Side-chain swaps in a nanobody against an FMN-dependent dehydrogenase

The target is an FMN-dependent dehydrogenase from Actinomycetes: MPSYRTVLTVAALRPGRSPGDVEDAARAAVEATTTLEAFQVGIVAGEPHVTVRFTGVDDAEAREVHERVTVAVDAVAETPRRLLGKVVAGRTVPLATGPGAWRE

The starting nanobody, numbered sequentially and not by an antibody scheme: EVQLVESGGGVVQPGGSLRLSCAASGFTFSDYLMYWYRQAAGIERELIAVIDNDGSVAYVDSVKGRFTISRDNSENTMYLQMNSLRAEDTGLYYCATDIWDDDSPTQVWGQGTLVTVSS

Backbone model:
Amino acid sequence: MPSYRTVLTVAALRPGRSPGDVEDAARAAVEATTTLEAFQVGIVAGEPHVTVRFTGVDDAEAREVHERVTVAVDAVAETPRRLLGKVVAGRTVPLATGPGAWRE
Amino acid sequence: EVQLVESGGGVVQPGGSLRLSCAASGFTFSDYLMYWYRQAAGIERELIAVIDNDGSVAYVDSVKGRFTISRDNSENTMYLQMNSLRAEDTGLYYCATDIWDDDSPTQVWGQGTLVTVSS
């Protein structure tokens, strides 16, 4: 099955929330319909990020999972940037998430 | 080495037009989403337009109907046509993309091109 990446910049945690809540929200959102391959936390270009690796049957499912993950994590922490990627021939390439690739 | 170089900025009166260019190198341009951001003095950069690798576009409301983003994959160049310019459009304009290196996308920016809208 194709492998995908949702990468979210994580800014401020919302009141009463913890970093563990971010992983819990992402895991639950993925595992509702597909397989979580990994959840990774890191710093990229000086900004905190989470990378959610998951499988999907196609790009349409991946977009649905991406949206579900972003909604779930945004309830826990501010996520100013949200990116979707697909692994193609050993490289991760970006996928569009619709006309509003940025969030309002 | 990934590089983005903006050009086409200048001084223009309100109601005027400018066309910005973003020349890209060091990556497979046709595979990537490309963005235009702008930054007014004392404000964080704001995303204003995006163009997908399939040519789909989106804009923030403040520029919709006035700005047109486009790309020429054969020339590795993105454009921003800015019409009906207003004083609030003054700022540095940056093109950007997210270069995916393994699981970690890194945002790459150009140096910016200055647009000044004043009478």

Nothing here is measured, and all structures and effects on binding are computed predictions.

Problem: The binder's Pro105, in CDR3, rests against the target's Val7 and Leu83. Would P105L help or hurt the interaction?

Solution: Hurt, by prediction, so the starting design remains the incumbent. The variant cannot be placed on the target with confidence. Leucine suits a greasy patch chemically, but may be too long for this one.

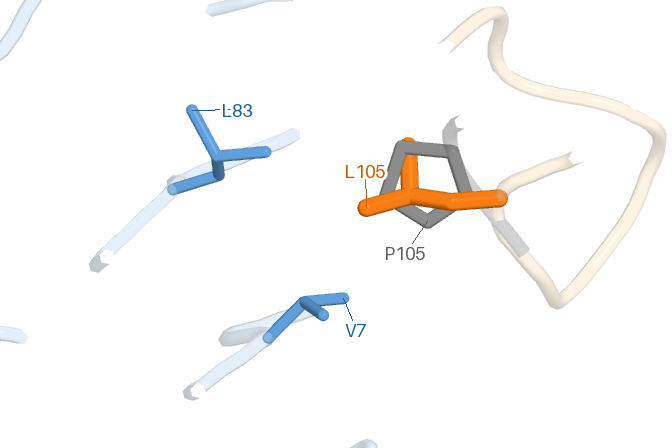
P105L beside target Val7 and Leu83, with the old side chain gray, the new one orange and target residues blue. The close-ups each come from a single predicted structure, whose polar contacts are dashed; the text goes by what most predictions agree on, which may be fewer bonds.

Problem: Trp100 in CDR3 lies across target Arg5, Val7, Leu83, Leu84, Gly85, Thr92 and Pro94. Is W100Y tolerated without loss of affinity?

Solution: No, predicted affinity falls, and tryptophan stays. No reliable binding geometry emerges. Tyrosine's single ring probably cannot cover the broad surface that the indole does.

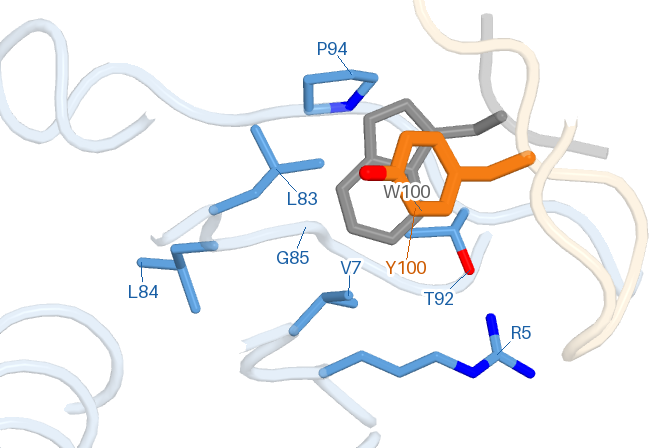
W100Y among target Arg5, Val7, Leu83, Leu84, Gly85, Thr92 and Pro94.

Problem: Tyr32 in CDR1 leans on target Pro94, while Asp98 in CDR3 forms a salt bridge with target Arg81 and touches Leu83. Should you worry that Y32L+D98N might wreck binding?

Solution: Yes, binding is predicted to worsen, and the pair is dropped. The complex becomes uncertain. Asparagine lacks the charge for a salt bridge and leucine has no ring to lay on proline, so either swap could be responsible.

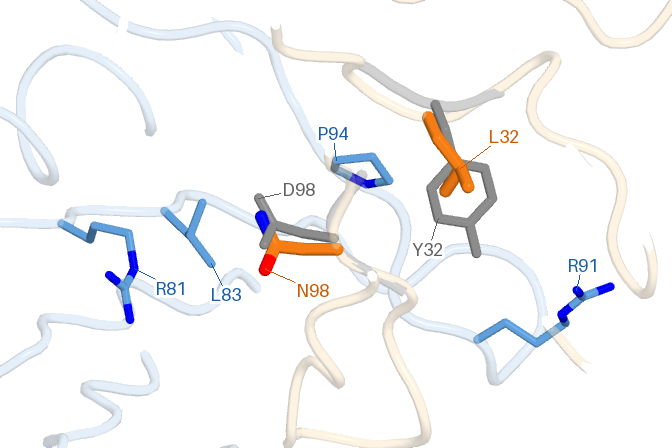
Y32L+D98N with target Arg81, Leu83, Arg91 and Pro94.

Problem: Leu33 in CDR1 only grazes target Pro94. If you tried L33S, what outcome would you anticipate?

Solution: A predicted decline, so the incumbent stands. The model finds no convincing way to seat this design. So light a contact hardly explains that, though serine may be too small to support the neighboring binder loops.

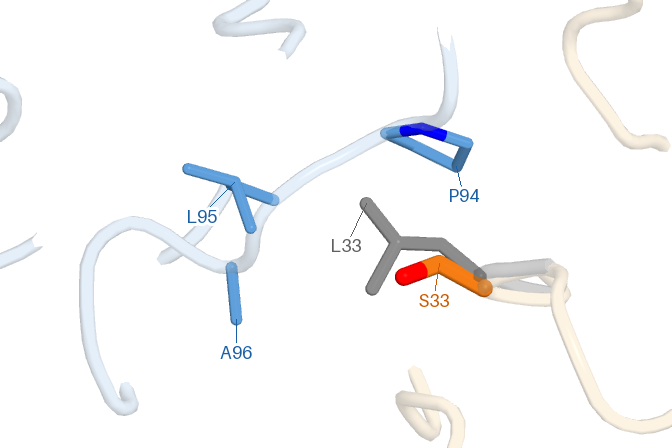
L33S laid onto the earlier design's pose, near target Pro94, Leu95 and Ala96.

Problem: Asp52 in CDR2 touches target Ala96, and Pro105 in CDR3 meets target Val7 and Leu83. How would you rate D52T+P105V: helps, hurts, or neutral?

Solution: It helps in the prediction, and this design becomes the incumbent. Both new residues keep the old partners, and binder Asp103 gains a backbone hydrogen bond to target Thr51. Threonine removes a charge beside a nonpolar residue, and compact valine may let CDR3 settle where leucine does not. Neither swap can be credited alone.

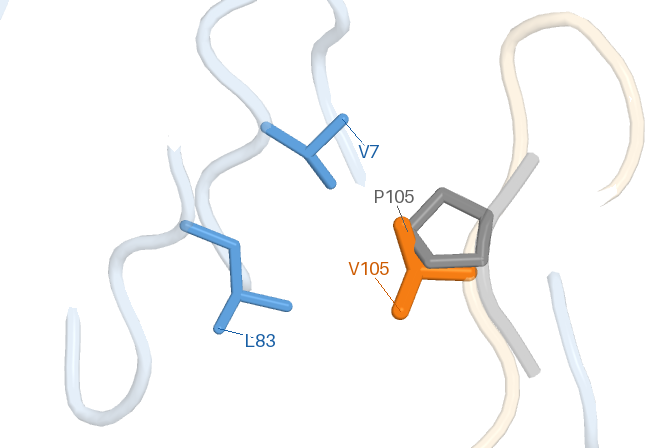
P105V against target Val7 and Leu83.

Problem: Asp31 in CDR1 sits against target Val93. Would D31L help or hurt the interaction?

Solution: It is expected to hurt, and aspartate is retained. Leucine still touches target Val93, so that contact does not explain the loss. Aspartate's charge may be useful near target Arg91.

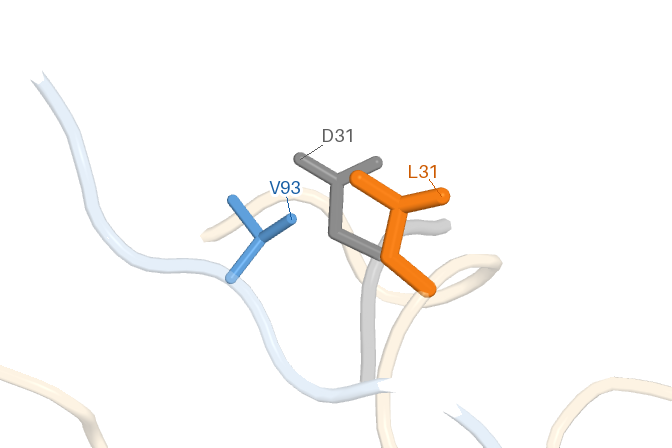
D31L next to target Val93.

Problem: Binder Tyr32 contacts target Pro94. Asp103 in CDR3 makes a salt bridge with target Arg5, a hydrogen bond to Gln40 and a backbone hydrogen bond to Thr51. Is Y32F+D103Q tolerated without loss of affinity?

Solution: No, predicted affinity drops sharply, and neither swap is kept. The binder has no dependable placement. Removing the charge from that polar network is a plausible cause, but the missing tyrosine hydroxyl may also matter.

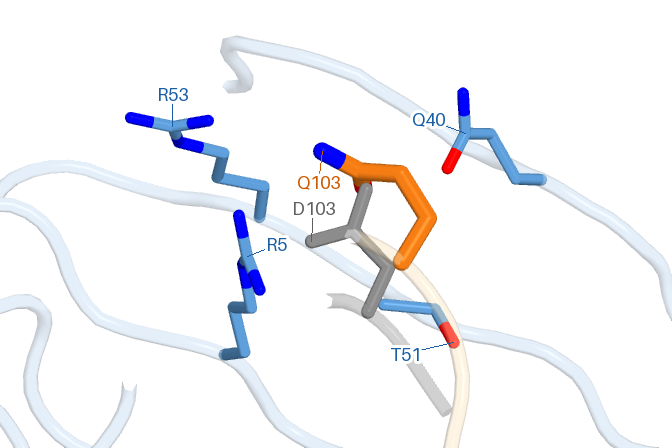
D103Q with target Arg5, Gln40, Thr51 and Arg53.

Problem: In the incumbent, binder Leu33 lies against target Ala96. Is there reason to fear that L33E might wreck binding?

Solution: No, it seems to leave predicted binding alone, and the incumbent keeps leucine. Glutamate holds the contact with target Ala96 and adds a hydrogen bond to its backbone. The cost of drawing a charge partly out of water may cancel that gain.

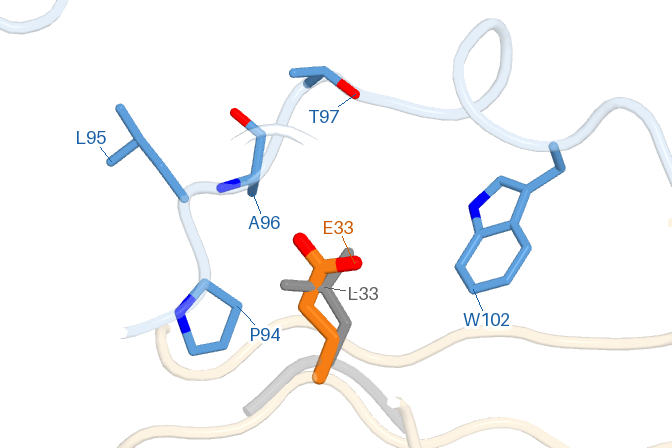
L33E near target Pro94, Leu95, Ala96, Thr97 and Trp102.

Problem: Gln107 in CDR3, hydrogen-bonded to target Arg81 at the start, now only brushes it. What would you anticipate from Q107Y?

Solution: A steep predicted decline, so glutamine stays. No trustworthy complex is found, and the faint original contact does not account for this. A bulky ring might disturb the salt bridge between binder Asp98 and target Arg81.

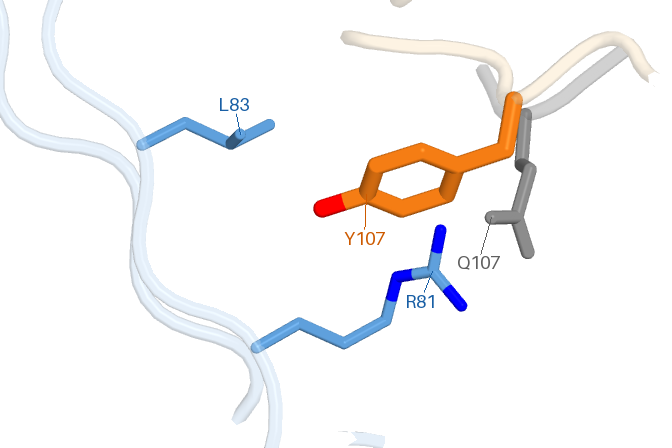
Q107Y beside target Arg81 and Leu83.

Problem: Binder Trp100 covers the target patch around Val7, Leu83 and Pro94, and Asp102 in CDR3 makes a backbone hydrogen bond to target Thr92. Would you rate W100Y+D102L helpful, harmful or neutral?

Solution: Very harmful, as modelled, and both swaps are discarded. The binding geometry is unresolved. W100Y is already unfavorable alone in the starting design, and losing an acid near the target's arginines may add to the damage.

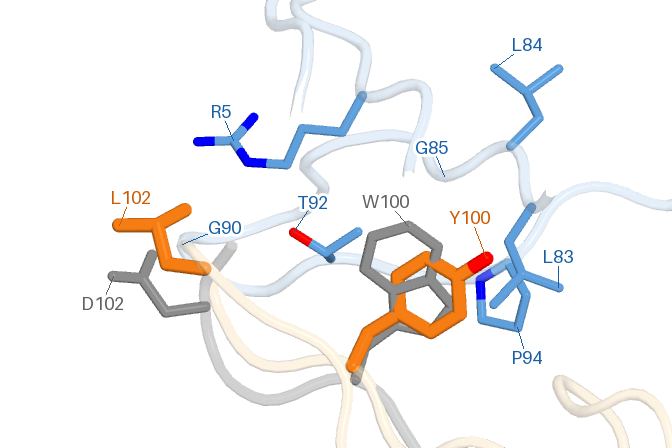
W100Y+D102L with target Arg5, Leu83, Leu84, Gly85, Gly90, Thr92 and Pro94.

Problem: Binder Asp98 pairs with target Arg81 and touches Leu83. Would D98E help or hurt the interaction?

Solution: Hurt, and badly, according to the prediction. Aspartate stays. The variant finds no clear seat despite keeping its charge, which suggests that the site cannot accommodate an extra methylene group.

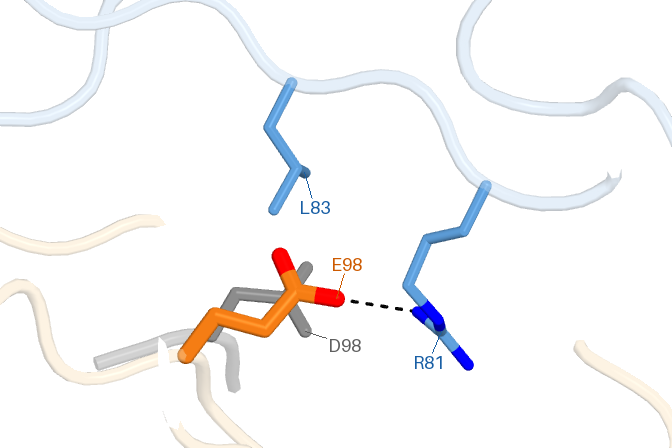
D98E facing target Arg81 and Leu83.

Problem: Ala58 in CDR2 touches Pro99 and Trp102 on a target helix. Is A58F tolerated without loss of affinity?

Solution: Yes, and predicted affinity even improves, making this the incumbent. Phenylalanine gives up the contact with target Pro99 but lies against Trp102, which binder Thr52 now reaches too. An aromatic ring probably buries more of that indole than a methyl group can.

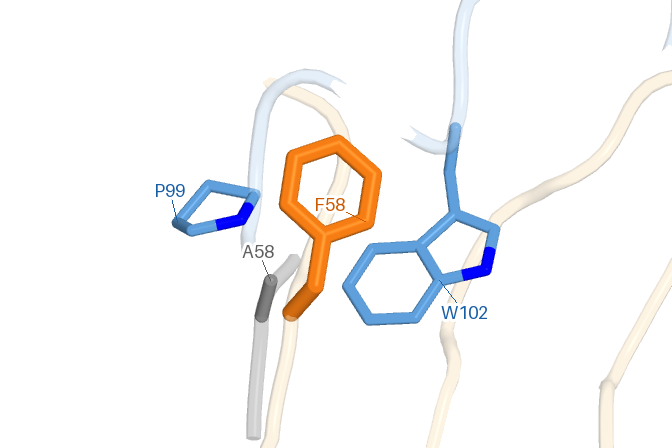
A58F with target Pro99 and Trp102.

Problem: Binder Phe58 now rests on target Trp102. Should you worry that F58Y might wreck binding?

Solution: No, computed binding is about the same, and phenylalanine remains. Tyrosine touches target Pro99 as well as Trp102, and binder Tyr35 replaces Thr52 as a partner of that tryptophan. The ring seems to be what counts, with the hydroxyl adding little.

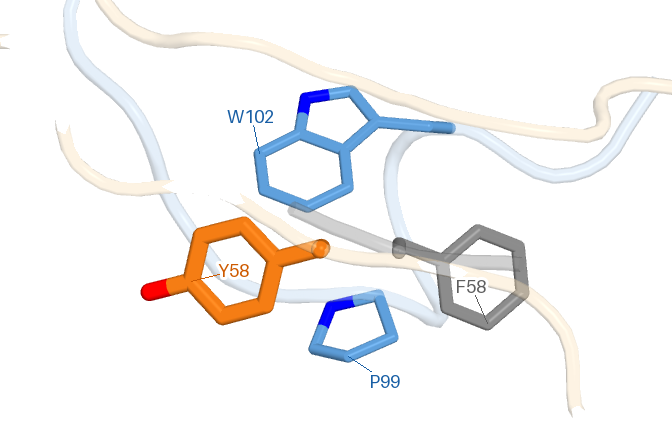
F58Y alongside target Pro99 and Trp102.

Problem: Val50 in CDR2 contacts target Trp102, while Ser104 in CDR3 just skims target Val44. If you tried V50I+S104N, what would you expect?

Solution: A decline in predicted binding, leaving the incumbent in place. Isoleucine still meets target Trp102, and asparagine has no lasting partner. Extra bulk may crowd the tryptophan, or asparagine may alter the loop, but the contacts do not settle it.

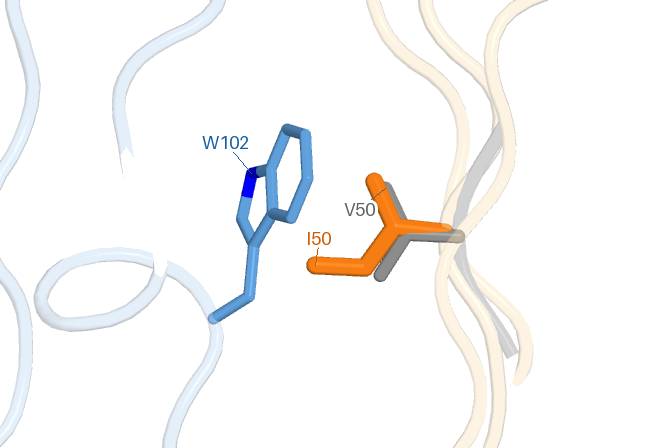
V50I against target Trp102.

Problem: Binder Phe58 lies on target Trp102, and binder Gln107 lightly touches target Arg81. How do you rate F58W+Q107W: helps, hurts, or neutral?

Solution: It hurts predicted binding severely and is set aside. The model cannot position this design reliably. Given Q107Y, a large ring at binder position 107 is suspect, and the effect of F58W alone remains unknown.

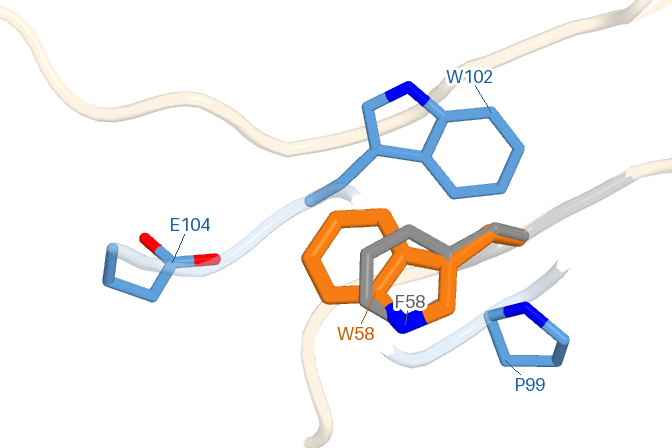
F58W laid onto the earlier design's pose, near target Pro99, Trp102 and Glu104.

Problem: Binder Tyr32 still leans on target Pro94. Would Y32V help or hurt the interaction?

Solution: Hurt, the model predicts, so tyrosine is kept. Valine scarcely reaches the proline. Aromatic faces pair well with proline rings, and a short branched side chain is probably a poor substitute.

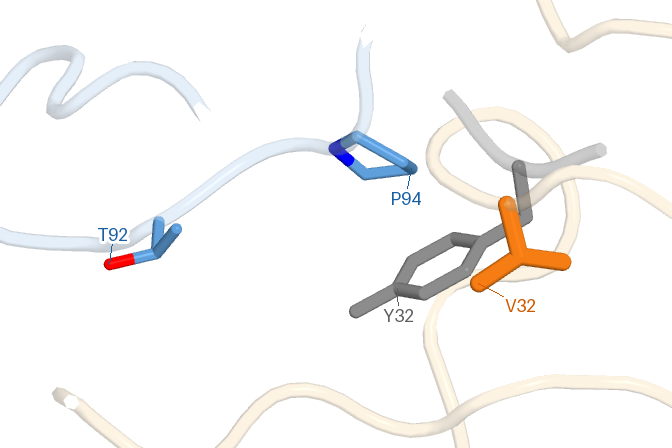
Y32V near target Thr92 and Pro94.

Problem: Binder Tyr32 and Val50 touch target Pro94 and Trp102, respectively. Is Y32L+V50W tolerated without loss of affinity?

Solution: No, a large loss is predicted, and the incumbent holds. Leucine makes no consistent contact. Binder Trp50 meets target Pro99 and Trp102, and binder Phe58 reaches target Gly98, but binder Thr52 and Asp98 part from target Trp102 and Leu83, respectively. The added bulk may shift the binder just as it loses its hold on target Pro94.

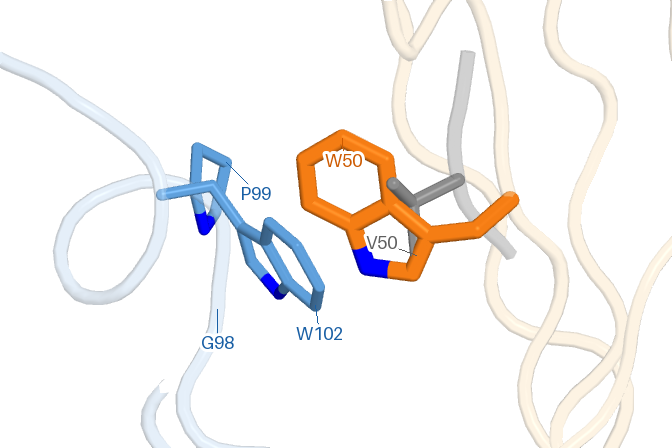
V50W with target Gly98, Pro99 and Trp102.

Problem: Binder Asp98 retains its salt bridge to target Arg81 and its contact with Leu83. Should D98S make you worry about binding?

Solution: Yes, binding is predicted to worsen greatly, and the swap is rejected. No well-defined complex results. Serine cannot form the salt bridge, and together with D98E this suggests that both charge and length matter.

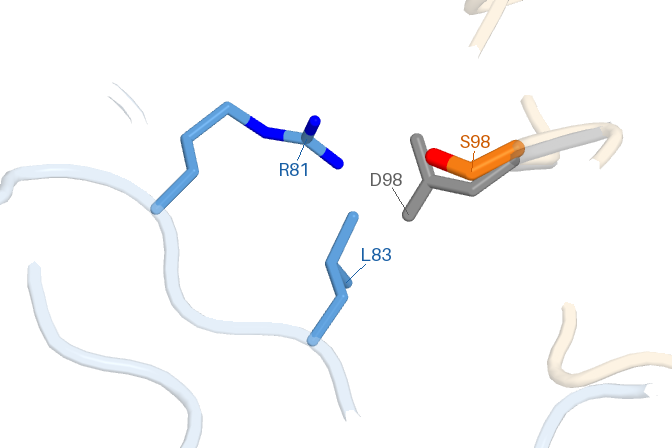
D98S laid onto the earlier design's pose, beside target Arg81 and Leu83.

Problem: Binder Leu33 now touches target Pro94 and Trp102, while binder Ser104 grazes target Val44. What outcome would you anticipate from L33I+S104M?

Solution: A predicted improvement, and both swaps are carried forward. Isoleucine sits against target Pro94 and Ala96, and binder Asn53 gains a hydrogen bond to the backbone of that proline. Methionine has no stable target contact. A better fit of CDR1 is therefore plausible, although neither swap is tested alone.

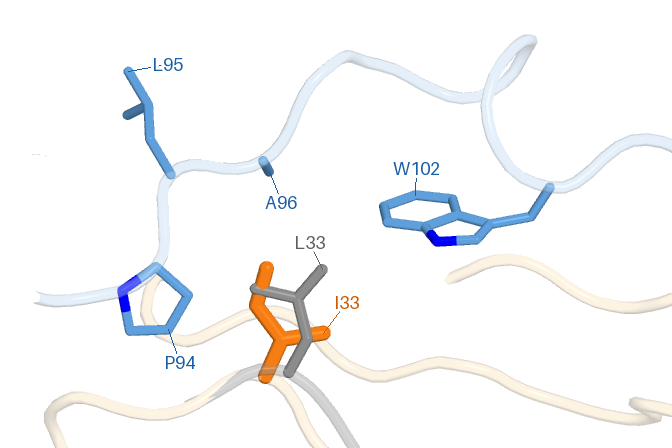
L33I among target Pro94, Leu95, Ala96 and Trp102.

The best design of the series carries L33I+D52T+A58F+S104M+P105V. Its predicted binding ranks far above that of the start, and its interface is modelled with moderate confidence.

Its sequence is: EVQLVESGGGVVQPGGSLRLSCAASGFTFSDYIMYWYRQAAGIERELIAVITNDGSVFYVDSVKGRFTISRDNSENTMYLQMNSLRAEDTGLYYCATDIWDDDMVTQVWGQGTLVTVSS

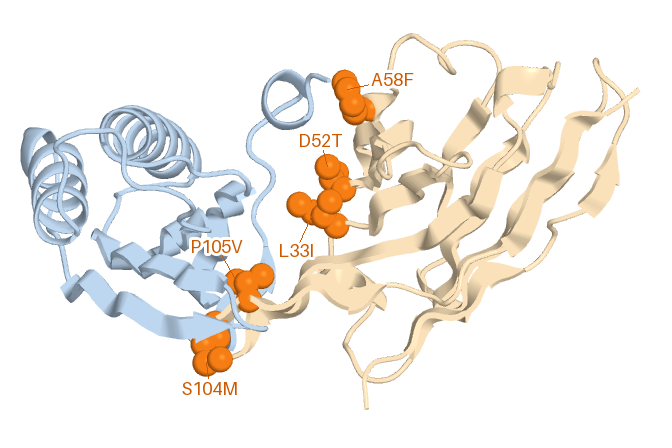
The whole final complex, with the target pale blue, the binder pale orange and side chains that differ from the start as orange spheres.

Against this target's strands, the predictions favor a CDR3 with a broad tryptophan at position 100 and a compact nonpolar residue, valine, at 105, both on the patch around target Val7 and Leu83. Short acids around them meet the target's arginines: binder Asp98 pairs with target Arg81, binder Asp102 with target Arg53, and binder Asp103 with target Arg5 and Arg53. The evidence is clearest for Asp98, since the other two are changed only in double swaps.

Along target residues 91 to 96, the predictions favor binder Asp31, which ends up in a salt bridge with target Arg91, together with tyrosine at binder position 32 and something larger than serine at 33. Around target Trp102, they favor phenylalanine or tyrosine at binder position 58, supported by the binder's Tyr35, Leu47, Val50 and Thr52.

The changes to avoid, by prediction, are shrinking binder Trp100 or Tyr32, neutralizing the interface aspartates, lengthening Asp98, and placing leucine at 105 or an aromatic ring at 107. Extra bulk at binder position 50 also looks unfavorable, though that rests on paired swaps alone.